Editing a nanobody against a putative Vibrio acetyltransferase

The target was a putative acetyltransferase from Vibrio: MDTVITTLNDSDKDNVFDLLTDPGVMRFLGPRRALTLAEAEEWFESAQFEKDRFPFRCAKSGELVGFCGMKIIEGKRDFGYFIRKKFWGKGLAKQMCQLALSQLSRRYDLSTFHIFIAENNIASQKVAQSLGWVKQKPYQNDHESGHLYQIVQE

The starting nanobody, numbered sequentially along the chain, was: QVQLQESGGGLVQAGGSLRLSCAASGRTFSIYTMGWFRQAPGKEREFVAAIGQRGGSTKYVDSVKGRFTISRDNSKNTVYLEMNSLKPEDTAVYYCGALDDIFLDPSKAGNYNYWGQGTQVTVSS

All structures and binding outcomes here are computed predictions, with no measured affinities behind them.

Trial 1. D100S changed the binder's CDR3, where Asp100 formed a salt bridge with target Lys71 while lying near the like-charged Glu50. Predicted affinity fell sharply. Serine only grazed target Ser46 and Lys71. Binder Asp101 picked up a salt bridge to Lys71 but lost its hydrogen bond to Trp43, and binder Ile31 lost its backbone bond to Ser46. The original charge pair probably outweighed any repulsion from Glu50.

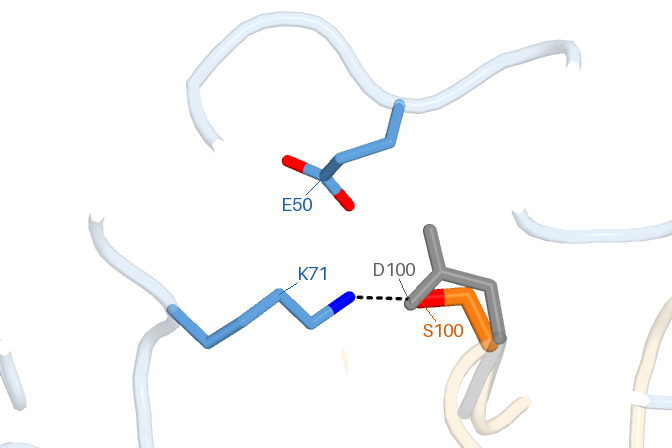
D100S beside target Glu50 and Lys71, with the old side chain in gray, the new one in orange and target residues in blue. Throughout, dashed lines are the polar contacts of just the one model drawn; the text goes by what most predictions agree on, which may be fewer bonds.

Trial 2. Q53P replaced a CDR2 glutamine that rested against the target's helical Glu42 and hydrogen-bonded to its backbone. Predicted affinity hardly moved, so the starting design remained the incumbent. Proline kept the packing without the bond. Binder Arg54 gained a backbone bond to Glu42 while Ile31 lost its bond to Ser46, and these shifts may have roughly balanced.

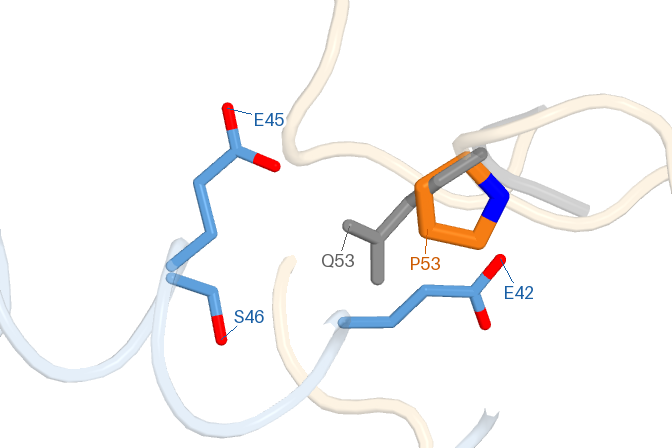
Q53P with target Glu42, Glu45 and Ser46.

Trial 3. Q53R put arginine in place of the same glutamine against target Glu42. The variant was a much poorer predicted binder. It could not be placed reliably on the target, so no contacts explain the loss. Arginine might seem suited to an acidic helix, but perhaps it was too long for this spot.

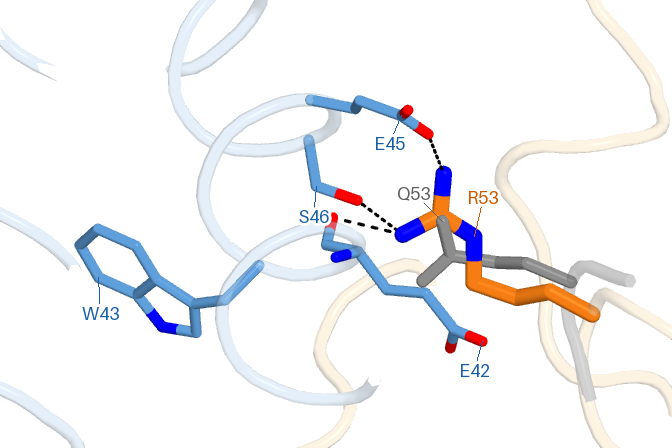
Q53R with target Glu42, Trp43, Glu45 and Ser46.

Trial 4. F103V shrank a CDR3 phenylalanine that nestled among target Leu20, Met26, Leu29, Gly30, Leu35, Trp43 and Phe82. The edit was predicted to be tolerated, without displacing the incumbent. Valine touched only Gly30, Pro31 and Leu35. Evidently this hydrophobic pocket did not need an aromatic ring, despite the ring's broad reach.

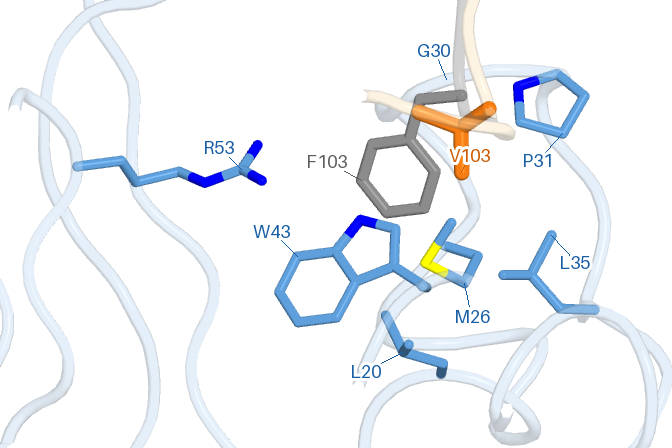
F103V amid target Leu20, Met26, Gly30, Pro31, Leu35, Trp43 and Arg53.

Trial 5. R54H and G110L were made together. In CDR2, Arg54 lay against target Glu41 and Glu42 and formed salt bridges with Glu41 and Glu45; in CDR3, Gly110 made backbone-to-backbone hydrogen bonds with target Glu74 and Gly75. Predicted affinity increased, and the pair was carried forward. His54 sat against Glu42, made a backbone bond to it and hydrogen-bonded to Glu45. Leu110 leaned on Glu74 in place of the backbone bonds. A compact polar ring may suit the helix better than a flexible arginine, but this trial could not separate the two edits.

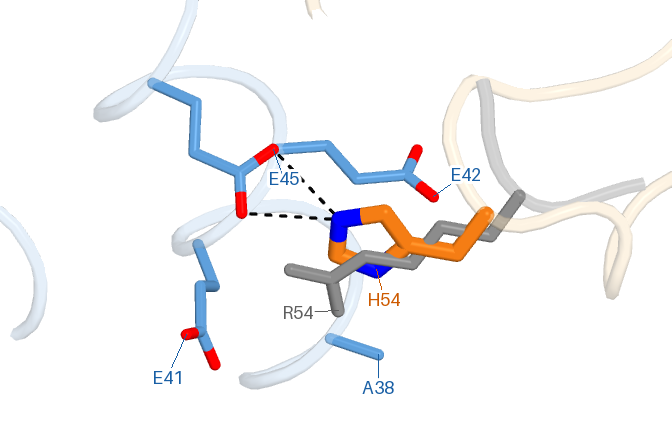
R54H with target Ala38, Glu41, Glu42 and Glu45.

Trial 6. H54N and D100N altered the histidine that held target Glu42 and Glu45 and the aspartate paired with target Lys71. Together they were predicted to be very damaging. Asn54 scarcely reached Glu42, while Asn100 hydrogen-bonded to Lys71 and, through its backbone, to Ser46. Binder Gln53 lost the bonds to Glu45 and Ser46 that it made in the incumbent, and Ile31 lost its bond to Ser46. A looser hold on the helix, the missing charge, or both could be responsible.

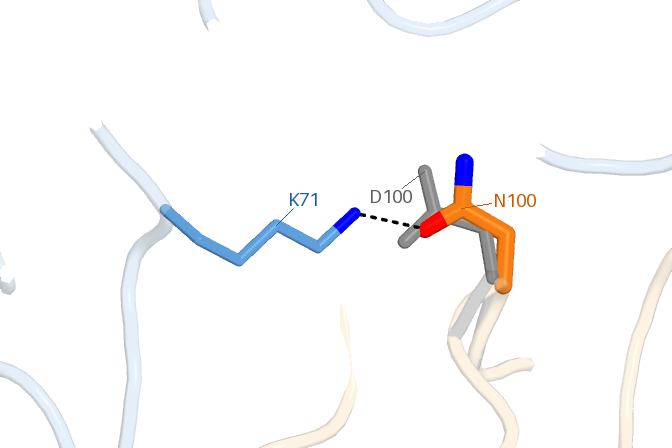
D100N beside target Lys71.

Trial 7. L110F enlarged the CDR3 leucine resting on Glu74, in a target loop. Predicted affinity was far lower, and no dependable binding pose emerged. A rigid ring may be awkward beside this loop, though there were no contacts to check that against.

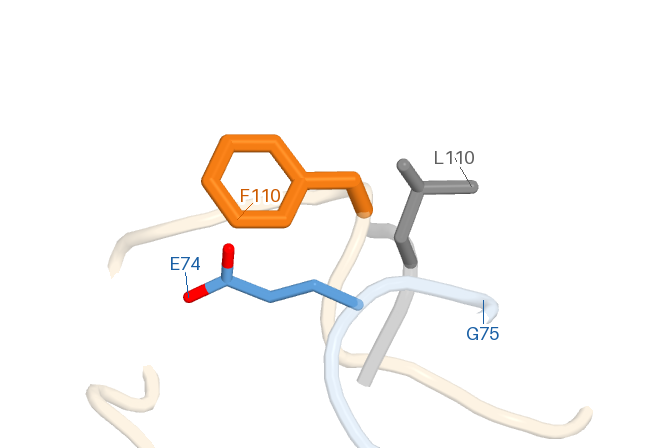
L110F near target Glu74 and Gly75.

Trial 8. F103L returned to the phenylalanine in the target's pocket around Met26, Leu29, Leu35, Trp43 and Phe82. This variant was a better predicted binder and became the incumbent. Leucine touched just Leu29, Leu35 and Trp43, but binder Leu104 now also lay against target Lys71, and binder Lys108 against Glu74. Leucine may have let CDR3 settle more closely than phenylalanine did, while filling the pocket better than valine.

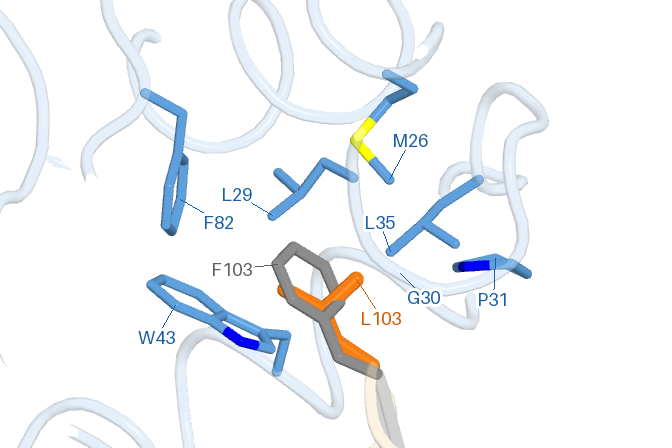
F103L amid target Met26, Leu29, Gly30, Pro31, Leu35, Trp43 and Phe82.

Trial 9. D100S was applied to the new incumbent, whose Asp100 still paired with target Lys71 near Glu50. Predicted affinity decreased, though less steeply than in trial 1. This time serine hydrogen-bonded to Lys71 and made a backbone bond to Ser46. Binder Ile31 and Gln53 lost their bonds to Ser46, and Leu104 came away from Lys71. A neutral hydrogen bond seemed an incomplete substitute for the salt bridge.

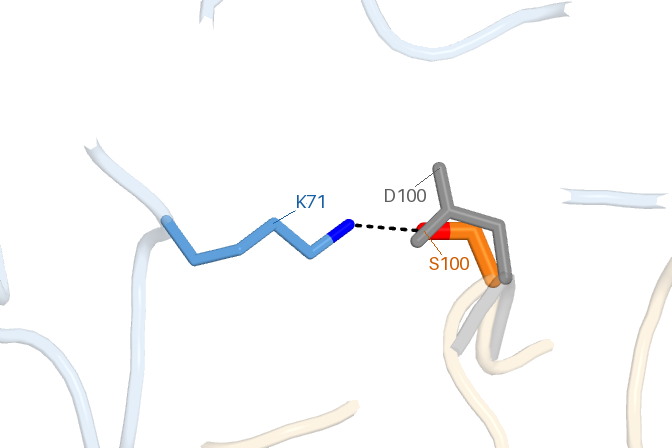
D100S beside target Lys71.

Trial 10. D101W replaced a CDR3 aspartate that hydrogen-bonded to target Trp43, formed a salt bridge with target Arg53 and lay against Lys71. The result was a far poorer predicted binder with no trustworthy pose. Tryptophan cannot supply the negative charge, and it probably crowded a site suited to a small acid.

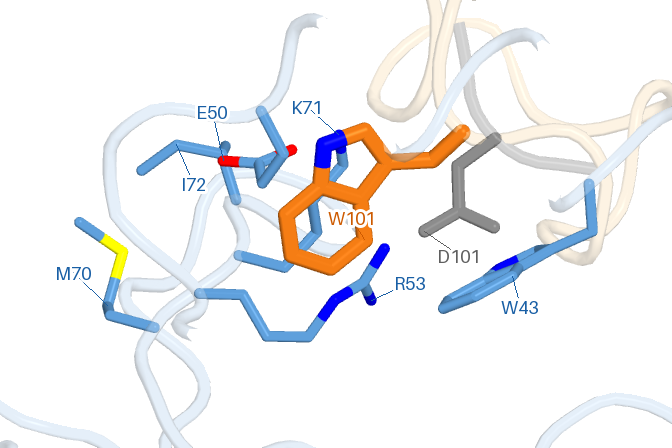
D101W overlaid on the earlier design's pose, with target Trp43, Glu50, Arg53, Met70, Lys71 and Ile72.

Trial 11. D100E lengthened the acid between target Lys71 and Glu50 by one methylene group. Conservative as it was, the edit was predicted to be severely damaging. Glutamate stayed near Glu50 but made no salt bridge with Lys71. Binder Ile31 lost its bond to Ser46, and Gln53 its bonds to Glu45 and Ser46. Alongside the serine results, this suggested that the position needed both aspartate's charge and its short reach.

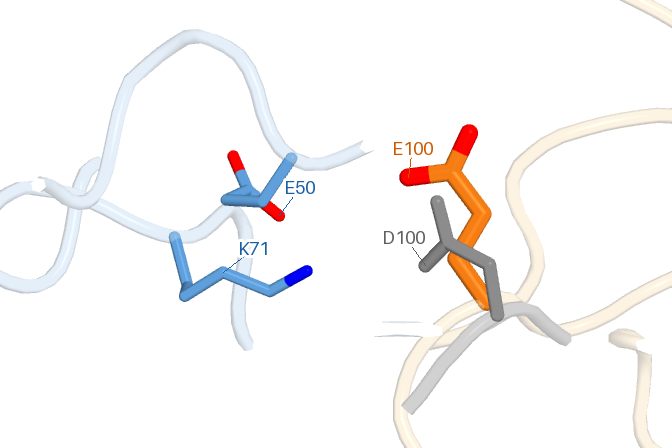
D100E with target Glu50 and Lys71.

Trial 12. I31L and L104E came as a pair. Ile31 in CDR1 touched target Phe49 and made a backbone bond to Ser46, while Leu104 in CDR3 lay across Lys71 and Ile73 on a target strand. Predicted affinity dropped steeply. Leu31 kept both contacts and added Glu45. Glu104 kept only Ile73, forming no salt bridge with Lys71, and binder Lys108 stopped resting on Glu74. A charge against nonpolar Ile73 is the likelier culprit, but neither edit was tested alone.

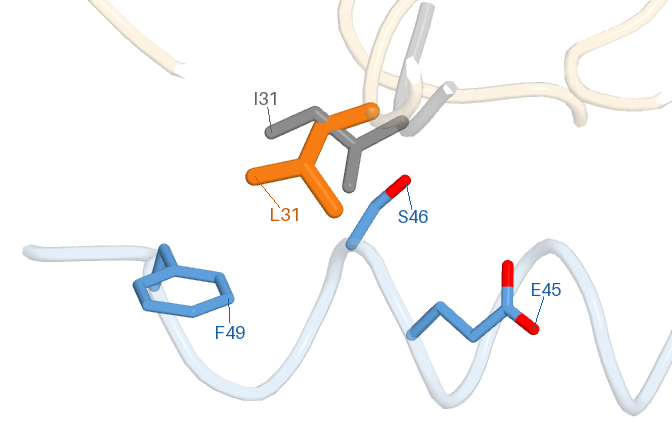
I31L with target Glu45, Ser46 and Phe49.

Trial 13. R27F swapped out a CDR1 arginine that leaned on target Phe49. Predicted affinity was essentially unchanged, and the incumbent stayed. The new ring made no consistent contact with the target, Phe49 included, which suggests the arginine's contact had contributed little.

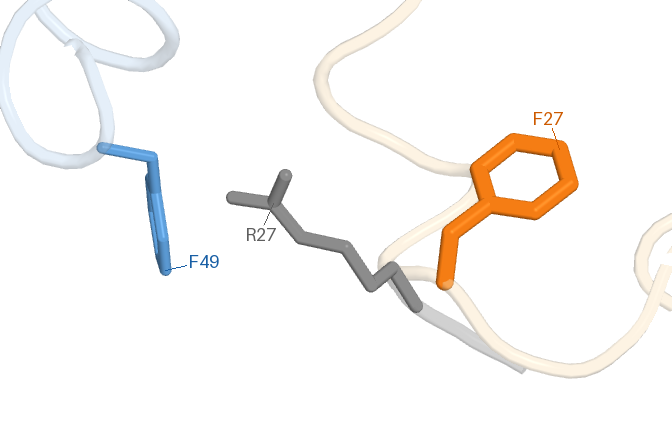
R27F near target Phe49.

Trial 14. G52S added a side chain to a CDR2 glycine that only brushed target Glu42. The edit was predicted to be advantageous and was kept. Ser52 hydrogen-bonded to Glu42. Target Ser46 meanwhile changed partners, losing binder Ile31 and Gln53 and gaining the backbone of Asp100. The benefit probably came from a small hydroxyl donor fitting beside an acid that was already within reach.

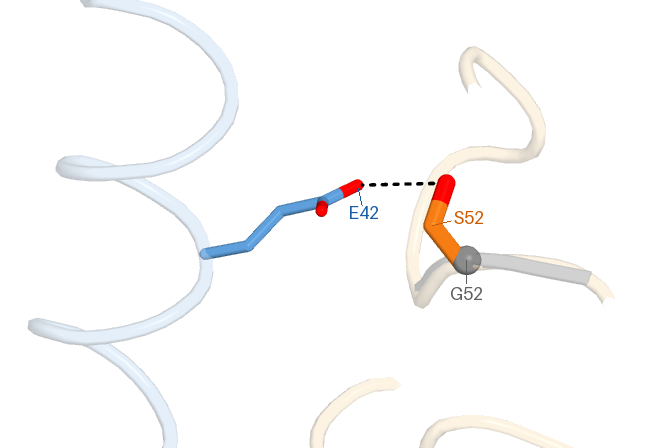
G52S beside target Glu42.

Trial 15. I102R replaced the CDR3 isoleucine seated against Glu39, Glu42 and Trp43 on the target helix. Predicted affinity was much lower, and the complex could not be modelled with confidence. Despite the nearby acids, isoleucine had probably been using the nonpolar parts of these side chains, a surface poorly suited to a long, charged residue.

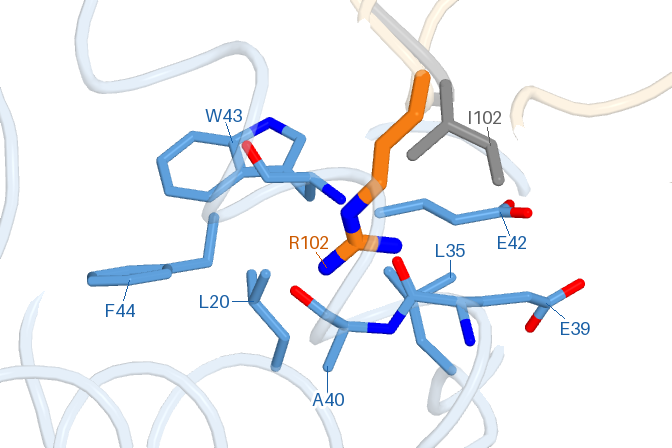
I102R overlaid on the earlier design's pose, with target Leu20, Leu35, Glu39, Ala40, Glu42, Trp43 and Phe44.

Trial 16. S30L changed a CDR1 serine in marginal contact with target Glu45. The variant was neither a better nor a poorer predicted binder and was not adopted. Leucine was just as peripheral, which likely explains the indifference. The bonds to target Ser46 shifted back from binder Asp100 to Ile31 and Gln53.

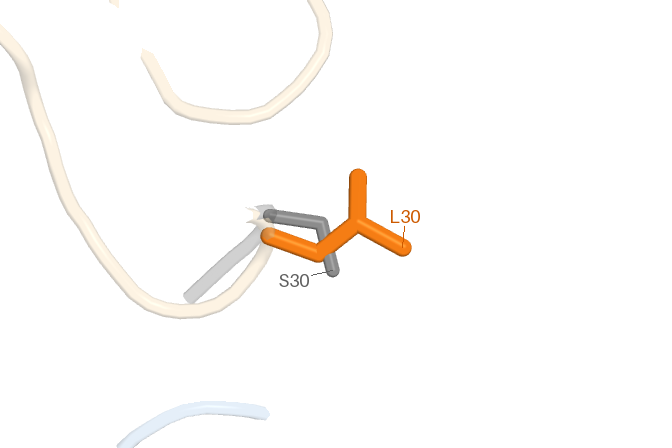
S30L, with no target residue close enough to be drawn.

Trial 17. L110G restored the original glycine where leucine rested on target Glu74. The reversion was predicted to be tolerated, and the incumbent kept its leucine. Glycine regained the backbone bonds to Glu74 and Gly75. Binder Ile31 and Gln53 again replaced Asp100 at Ser46, and Ser52 lost its bond to Glu42. The two ways of meeting the loop appeared comparable, hinting that R54H drove the gain in trial 5, although the background had since changed.

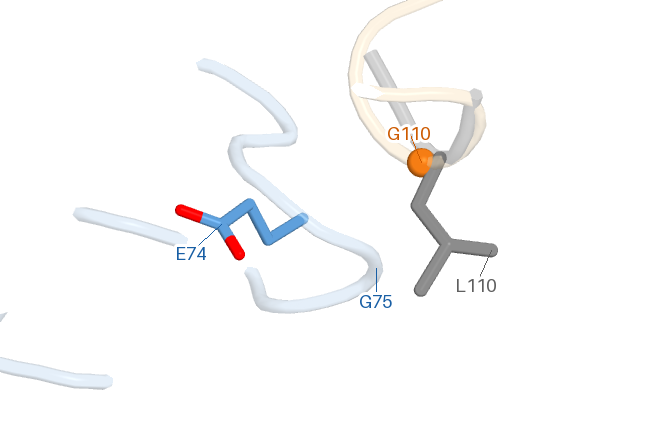
L110G with target Glu74 and Gly75.

Trial 18. L110F again replaced the leucine against target Glu74, now with Leu103 and Ser52 in the binder. Predicted affinity decreased, less severely than in trial 7. Phenylalanine lay against Glu74 just as leucine had, so the contacts did not explain the loss. Both attempts were consistent with a ring being too bulky here.

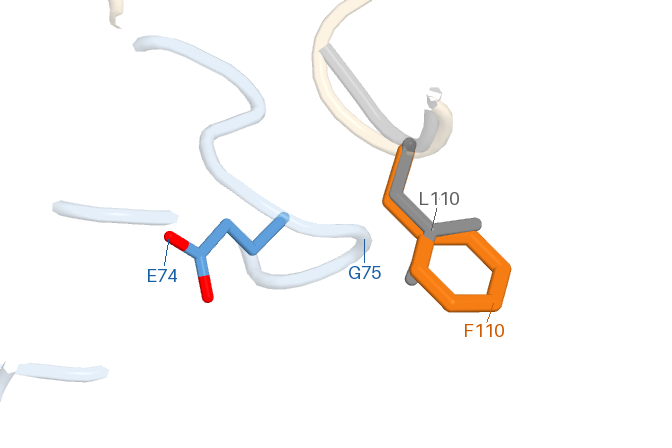
L110F with target Glu74 and Gly75.

The best design overall came from trial 14 and carried G52S, R54H, F103L and G110L. It was a far better predicted binder than the start, with a confidently modelled interface. Its sequence was: QVQLQESGGGLVQAGGSLRLSCAASGRTFSIYTMGWFRQAPGKEREFVAAISQHGGSTKYVDSVKGRFTISRDNSKNTVYLEMNSLKPEDTAVYYCGALDDILLDPSKALNYNYWGQGTQVTVSS

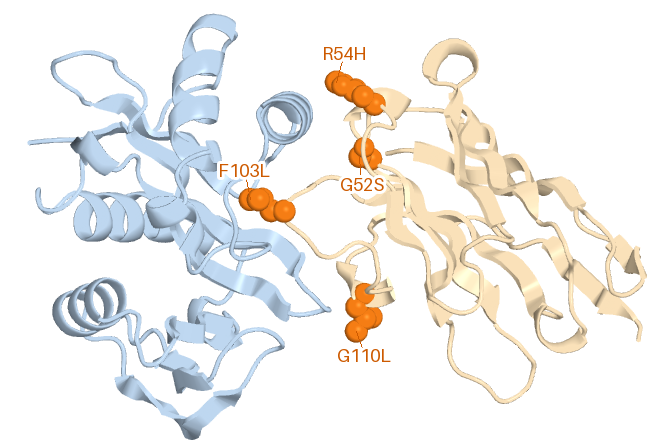
The final complex, with the target in pale blue, the binder in pale orange and side chains that differ from the start as orange spheres.

For this target, the predictions favor a CDR3 with short acids followed by aliphatic side chains. Binder Asp100 pairs with target Lys71, and Asp101 with target Arg53 and Trp43. Ile102 sits against the helix, a mid-sized leucine at 103 suits the pocket of Leu29, Leu35 and Trp43, and Leu104 covers Lys71 and Ile73. In CDR2, they favor compact hydrogen-bonding residues, Ser52 and probably His54, facing target Glu42 and Glu45, with glutamine or proline at 53. Binder position 110 accepts glycine or leucine beside target Glu74, and positions 27 and 30 appear to matter little.

The predictions argue against neutralizing or lengthening Asp100, against large aromatic rings at 101 or 110, and, less certainly, against an acid at 104. They also disfavor arginine at binder positions 53 and 102, however acidic the neighboring target surface looks.